# Shaping a minibinder against a nitrate reductase domain

The starting design is a 63-residue minibinder that lays two helices and their connecting loop against the FAD-binding FR-type domain of nitrate reductase [NADPH] from Beauveria bassiana.

Target: KYWSKAILETKTDVSSDSKIFSFRLDHAAQSIGLPTGQHLLVRLRDPATREAVIRAYTPLSETHAKGQLDILIKIYRDVPGQPGGKMTQALDSIPLGHFVDIKGPVGKFEYL

Starting design: HLSKKERMYKQFIEDMIEFLREQIKFVKEVLKDPIGFKKIIENHLKYLEESLKMYEEKLKKFD

Structure prediction before any mutation:
């Protein structure tokens, strides 16, 4: 399985703390069909620390246009004494037009 | 009595059930006070619930 690039096109507020992040896949004609019970891994490198963060997400399947991937994400903010979510804050801070890495679909049992 | 491979598969199913239950909880919270895109988010909830049901059925085969 290979990591593919996805370019962040929009961030859309859908509640007070959640957004839909819309990505364009590296190949514009490609679409992601997600069989029931499967999900994607998203990898983002923090440009300040150079650390990679990987998290699993289940994308919105019924909003797919060819080459588009929509992910509903809750943004976990830092509060005093409690750090927020590393991935979700990094996603919210990157500018539109930047990319993340996507791998999948995953969630089918493969021996580990 | 379960083999090593069967124990790993059962654990994977259990982990997926937990993940899906947390995702469903999150999506239901979004739907309490949506700013927009309610229908799309409702369809996503339905997809997650169908996925959870599939894994729950798979887990029953270990009973």
């Amino acid at each position: 399985k290979y990591w593919s690039k996805a370019i962040l096109e929009t961030k859309t507020d859908v509640s007070s703390d959640s957004k839909i992040f819309s990505f364009r896949l590296d190949h514009a004609a490609q679409s992601i069909g997600l069989p029931t019970g499967q999900h994607l891994l998203v990898r983002l490198r923090d440009p300040a620390t150079r650390e990679a963060v990987i998290r699993a997400y289940t994308p919105l399947s019924e909003t797919h246009a060819k080459g588009q991937l929509d992910i509903l994400i809750k943004i976990y903010r830092d509060v005093p004494g409690q750090p927020g979510g590393k991935m979700t804050q990094a996603l919210d801070s990157i500018p539109l037009g930047h990319f993340v890495d996507i791998k999948g679909p995953v969630g089918k049992f493969e021996y580990l | 009595h379960l083999s090593k491979k069967e124990r790993m598969y059962k654990q994977f199913i259990e982990d997926m059930i937990e993940f899906l239950r947390e995702q469903i909880k999150f999506v239901k919270e979004v739907l309490k006070d949506p700013i927009g895109f309610k229908k799309i988010i409702e369809n996503h909830l339905k997809y997650l619930e169908e996925s959870l049901k599939m894994y729950e059925e798979k887990l029953k085969k270990f009973d």

Helix 1 presses Phe12, Phe19 and Phe26 onto the target, the loop covers target Val14, and helix 2 hydrogen-bonds to backbone in the target's loops. Every verdict on binding comes from a computed assessment of a modelled structure, not from measurement. Each variant is built on and compared with the reference, the best design so far.

## 1. What do I35N and L48W do?

Loop residue Ile35 touches target Val14 and Ser15, sharing a backbone hydrogen bond with Val14, while Leu48 in helix 2 rests on target Thr58. The pair is predicted to impair binding severely. No reliable pose emerges; lost hydrophobic contact or crowding by tryptophan could be responsible.

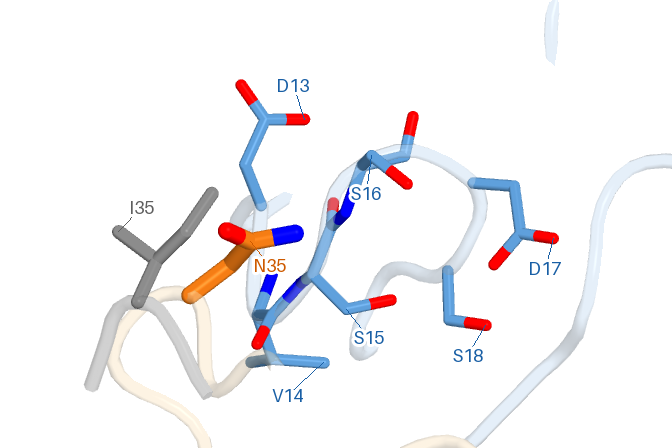
I35N overlaid on the reference pose near target Val14 and Ser15, with the old side chain gray, the new orange and target residues blue. Here and below, any dashes link polar atoms that lie close in one sampled model; a bond that most other predictions lack is treated as absent in the text.

## 2. How do N43H and Y55L fare?

In helix 2, Asn43 has no steady partner, and Tyr55 hydrogen-bonds to the backbone of target Gly37 and Gly107. The variant is predicted to be neutral. His43 reaches target Glu62, perhaps offsetting the loss of Tyr55's contacts and of binder Ser51's bond to Gly37.

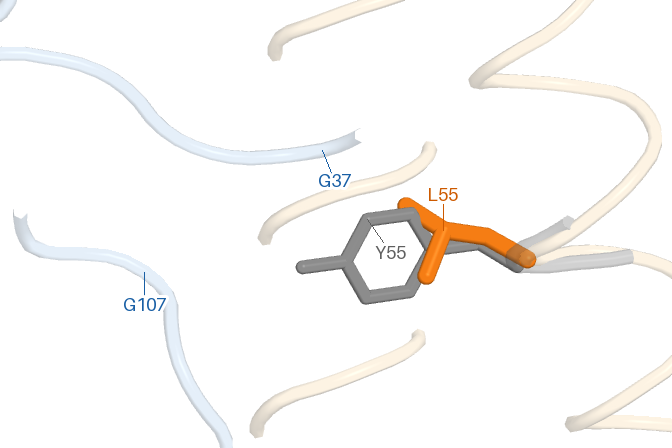
Y55L beside target Gly37 and Gly107.

## 3. What follows from K5E and I35E?

Lys5 in helix 1 grazes target Phe109, and Ile35 sits on target Val14 and Ser15. These changes are expected to reduce affinity. The pose becomes uncertain, possibly because added negative charge is unwelcome near target Asp13.

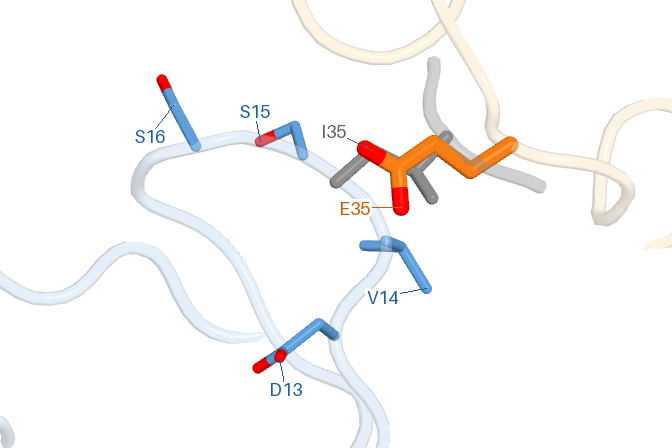
I35E beside target Asp13, Val14 and Ser15.

## 4. What happens with I40A and Y47F?

In helix 2, Ile40 brushes target Leu60, while Tyr47 touches target Thr36 and Thr58 and hydrogen-bonds to the Pro35 backbone. The pair is predicted to improve binding and enters the reference. Phe47 lies against target Leu34, Pro35, Thr36 and Thr58, and Ala40 skims target Glu62. Broader ring packing may outweigh the lost hydrogen bond, though neither change is tested alone.

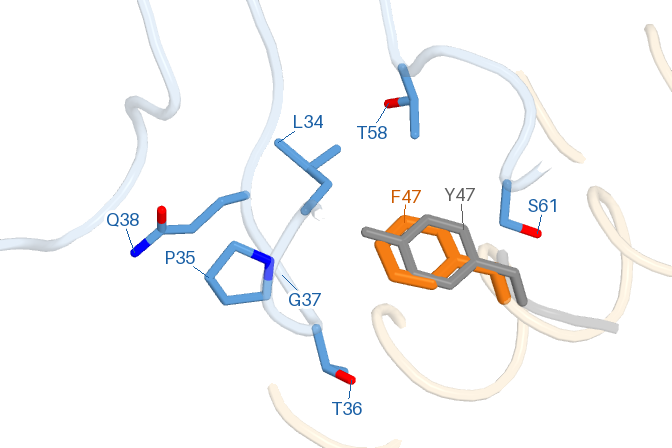
Y47F among target Leu34, Pro35, Thr36 and Thr58.

## 5. What does M54I do?

Met54 in helix 2 leans on target Thr36. Affinity is expected to stay about level. Ile54 has no steady partner and some contacts elsewhere lapse, while binder Asn43 meets target Glu62. The methionine's contact seems dispensable.

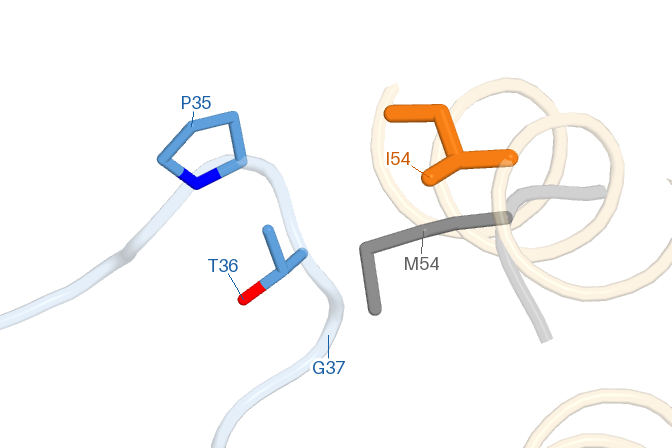
M54I near target Pro35, Thr36 and Gly37.

## 6. How about K5L and Y55H?

Lys5 now hydrogen-bonds to the backbone of target Leu112, and Tyr55 to that of target Gly37 and Gly107. Together the changes are predicted to be neutral. Those bonds disappear, but His55 still touches Gly37, and Leu5 may compensate through hydrophobic contact with target Phe109 and Tyr111.

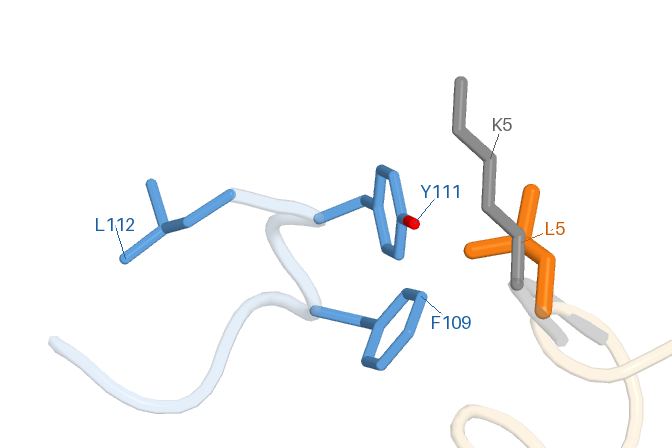
K5L beside target Phe109, Tyr111 and Leu112.

## 7. What comes of I41V and F47Y?

Ile41 in helix 2 contacts target Val14 and Leu72, and Phe47 covers target Leu34 to Thr36 plus Thr58. This variant is expected to hurt. The shorter Val41 loses Val14, and Tyr47 trades packing on Leu34 and Pro35 for its earlier hydrogen bond. Thinner nonpolar contact at either site is a plausible cause.

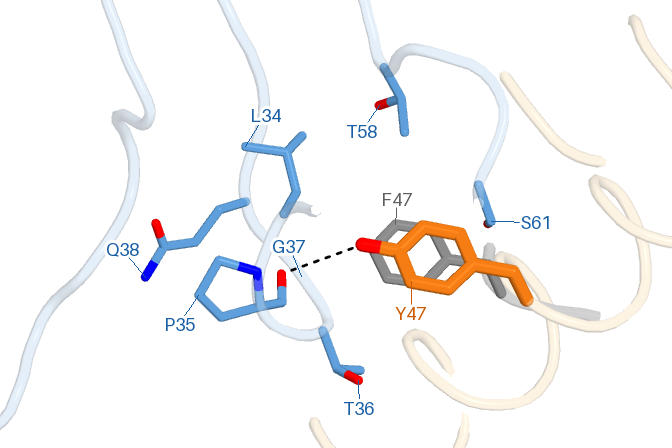
F47Y among target Leu34, Pro35, Thr36 and Thr58.

## 8. Where do L48M and E50I lead?

In helix 2, Leu48 rests on target Thr58 and Glu50 only just reaches target Thr36. The combination is predicted to be deleterious. With no dependable pose, contacts cannot explain why.

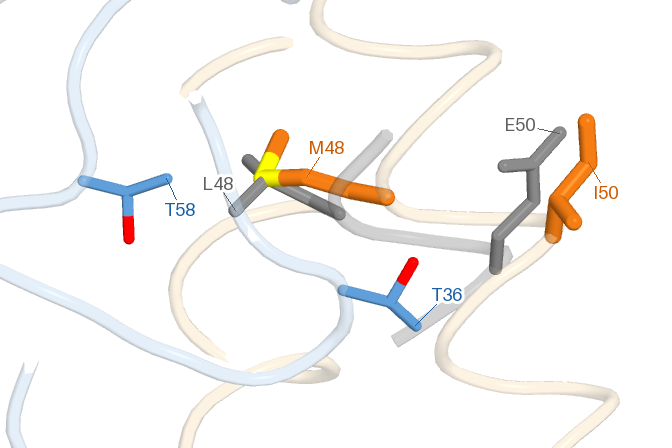
L48M and E50I near target Thr36 and Thr58.

## 9. What is the effect of K25E?

Lys25 in helix 1 makes no lasting contact with the target. Reversing its charge is predicted to leave binding much the same. Glu25 finds no partner either, which probably explains the tolerance.

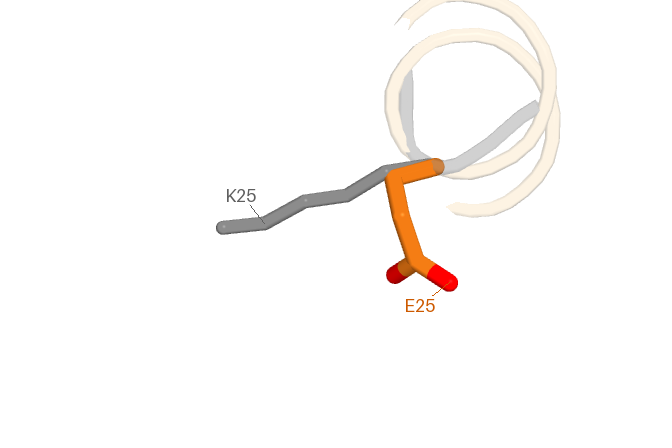
K25E, with no target residue close enough to draw.

## 10. How do I41M and F47A turn out?

Ile41 touches target Val14 and Leu72, while Phe47 spans target Leu34 to Thr36 and Thr58. The changes are expected to reduce affinity sharply. The binder cannot be placed with confidence. Removing the ring likely leaves a gap, although methionine may also fit poorly.

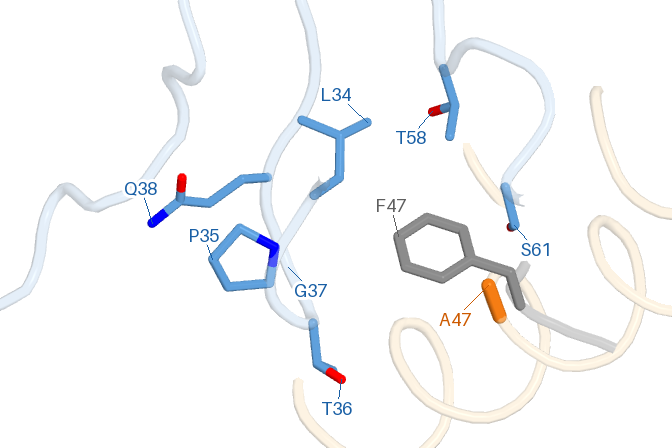
F47A among target Leu34, Pro35, Thr36 and Thr58.

## 11. What happens with I35K?

Ile35 contacts target Val14 and Ser15 from the loop. Lysine here is predicted to boost binding and is carried forward. Lys35 lies against Val14 and hydrogen-bonds to its backbone. Elsewhere, binder Val30 gains target Leu72, and binder His44 bonds to the backbone of target Pro59. Positive charge may suit nearby target Asp13, though no salt bridge is seen.

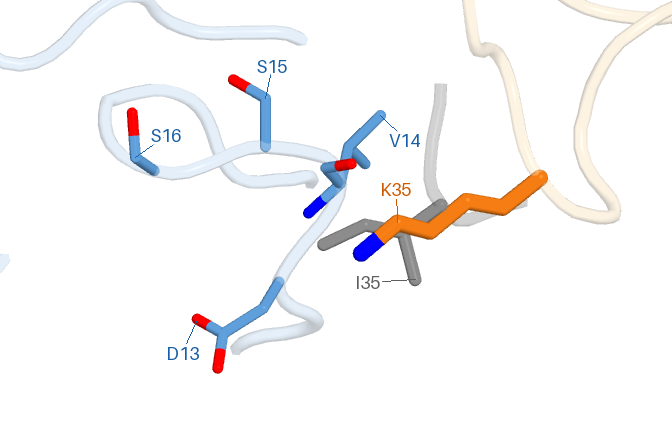
I35K beside target Asp13, Val14 and Ser15.

## 12. What do I41L and Y55N do?

Ile41 now only grazes target Leu72, and Tyr55 still bonds to target Gly37 and Gly107. The pair is predicted to diminish binding greatly. Leu41 brushes target Leu60 and Leu72, Asn55 scarcely reaches Gly37, and binder Met16 leaves target His39. Earlier variants tolerate losing Tyr55's bonds, so that loss alone is an unlikely explanation.

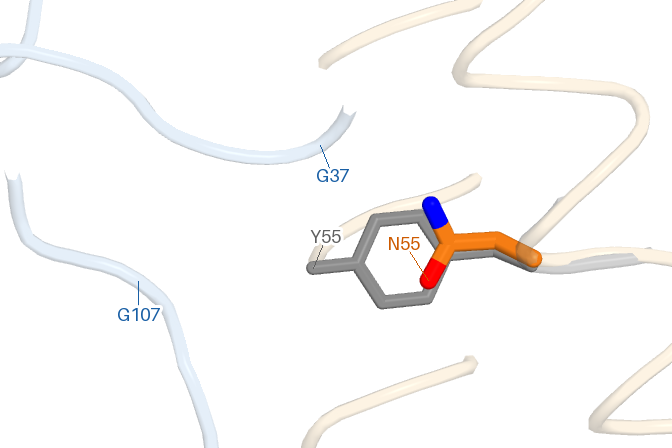
Y55N beside target Gly37 and Gly107.

## 13. How about V30Y and K35L?

Val30 in helix 1 touches target Leu72, and Lys35 holds target Val14. The variant is expected to hurt badly. No trustworthy pose remains; tyrosine may be too bulky, or the loop may miss its lysine.

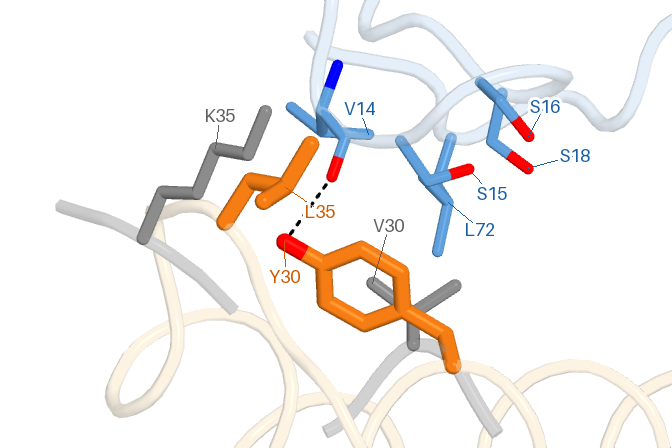
V30Y and K35L near target Val14, Ser18 and Leu72.

## 14. What follows from Y9E and L20F?

In helix 1, Tyr9 lies on target Phe109, while Leu20 lacks a steady partner. The changes are expected to enhance affinity, and both join the reference. Glu9 keeps the Phe109 contact, Phe20 reaches target Gly37, and binder Phe19 gains target Thr58. The larger side chain at 20 may fill spare room, but either change could be responsible.

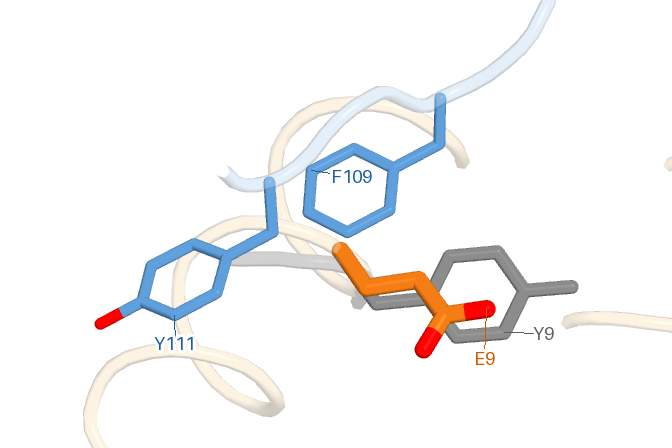
Y9E beside target Phe109 and Tyr111.

## 15. How do F12H and F37A fare?

Phe12 in helix 1 covers target Gly107, Lys108 and Phe109, and loop residue Phe37 covers target Thr12, Val14 and Ile20. Replacing them is predicted to impair binding. His12 and Ala37 make only glancing contact, and binder Lys5 and Met8 lose their packing, suggesting that one or both rings act as anchors.

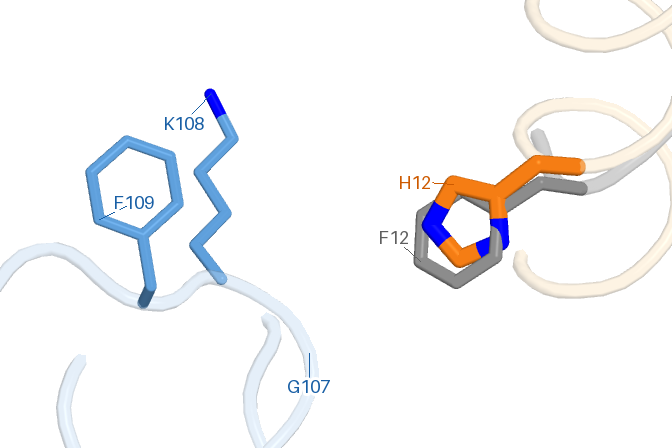
F12H beside target Gly107, Lys108 and Phe109.

## 16. What does H44L do?

His44 in helix 2 touches target Thr58 and Leu60 and hydrogen-bonds to target Thr58 and Pro59. The change is predicted to be neutral. Leu44 keeps the packing without the bonds, so filling this space may matter more than polarity.

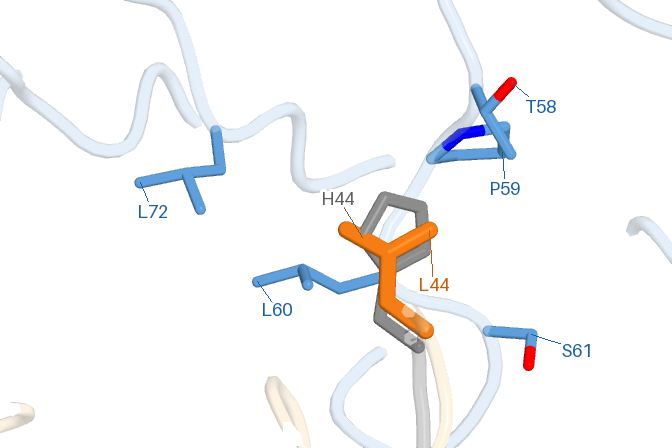
H44L beside target Thr58, Pro59 and Leu60.

## 17. What comes of H44T and S51Y?

His44 sits against target Thr58 to Leu60, and Ser51, further along helix 2, bonds to the backbone of target Gly37. The pair is predicted to be strongly deleterious. The pose is unresolved; threonine may be too short, or tyrosine too large for serine's place.

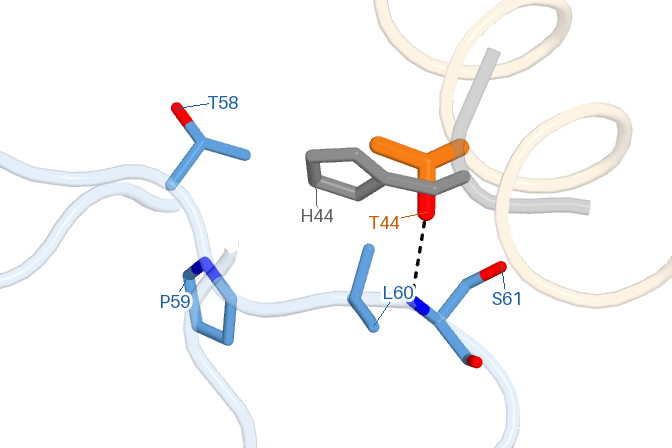
H44T beside target Thr58, Pro59 and Leu60.

## What does this target want from a binder?

The best design is variant 14, which carries Y9E, L20F, I35K, I40A and Y47F. Its interface is confidently modelled, and it is predicted to bind far better than the start.

Final design: HLSKKERMEKQFIEDMIEFFREQIKFVKEVLKDPKGFKKAIENHLKFLEESLKMYEEKLKKFD

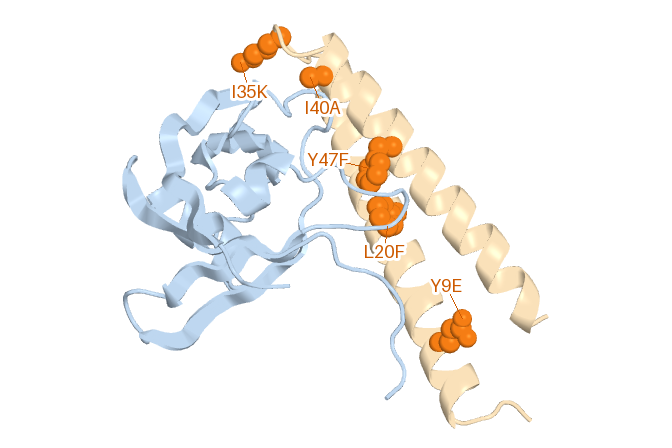
The final complex, with the target pale blue, the binder pale orange and changed side chains as orange spheres.

The predictions favor aromatic packing along the whole interface: binder Phe12 on target Gly107 to Phe109, Phe37 on target Thr12, Val14 and Ile20, and Phe47 on target Leu34 to Thr36 and Thr58. Binder Phe19, Phe20 and Phe26 add further packing, though none is tested alone. Lysine at binder position 35 is the only change with an isolated predicted benefit.

Side-chain hydrogen bonds appear more negotiable. Binder position 44 accepts histidine or leucine, and 55 tolerates leucine or histidine in paired changes. The predictions favor keeping Ile41 and Leu48, and avoiding alanine at 37 or 47, tyrosine at 30 or 51, asparagine at 55, and asparagine or glutamate at 35. Each of these cautions rests on paired changes, so individual blame remains uncertain.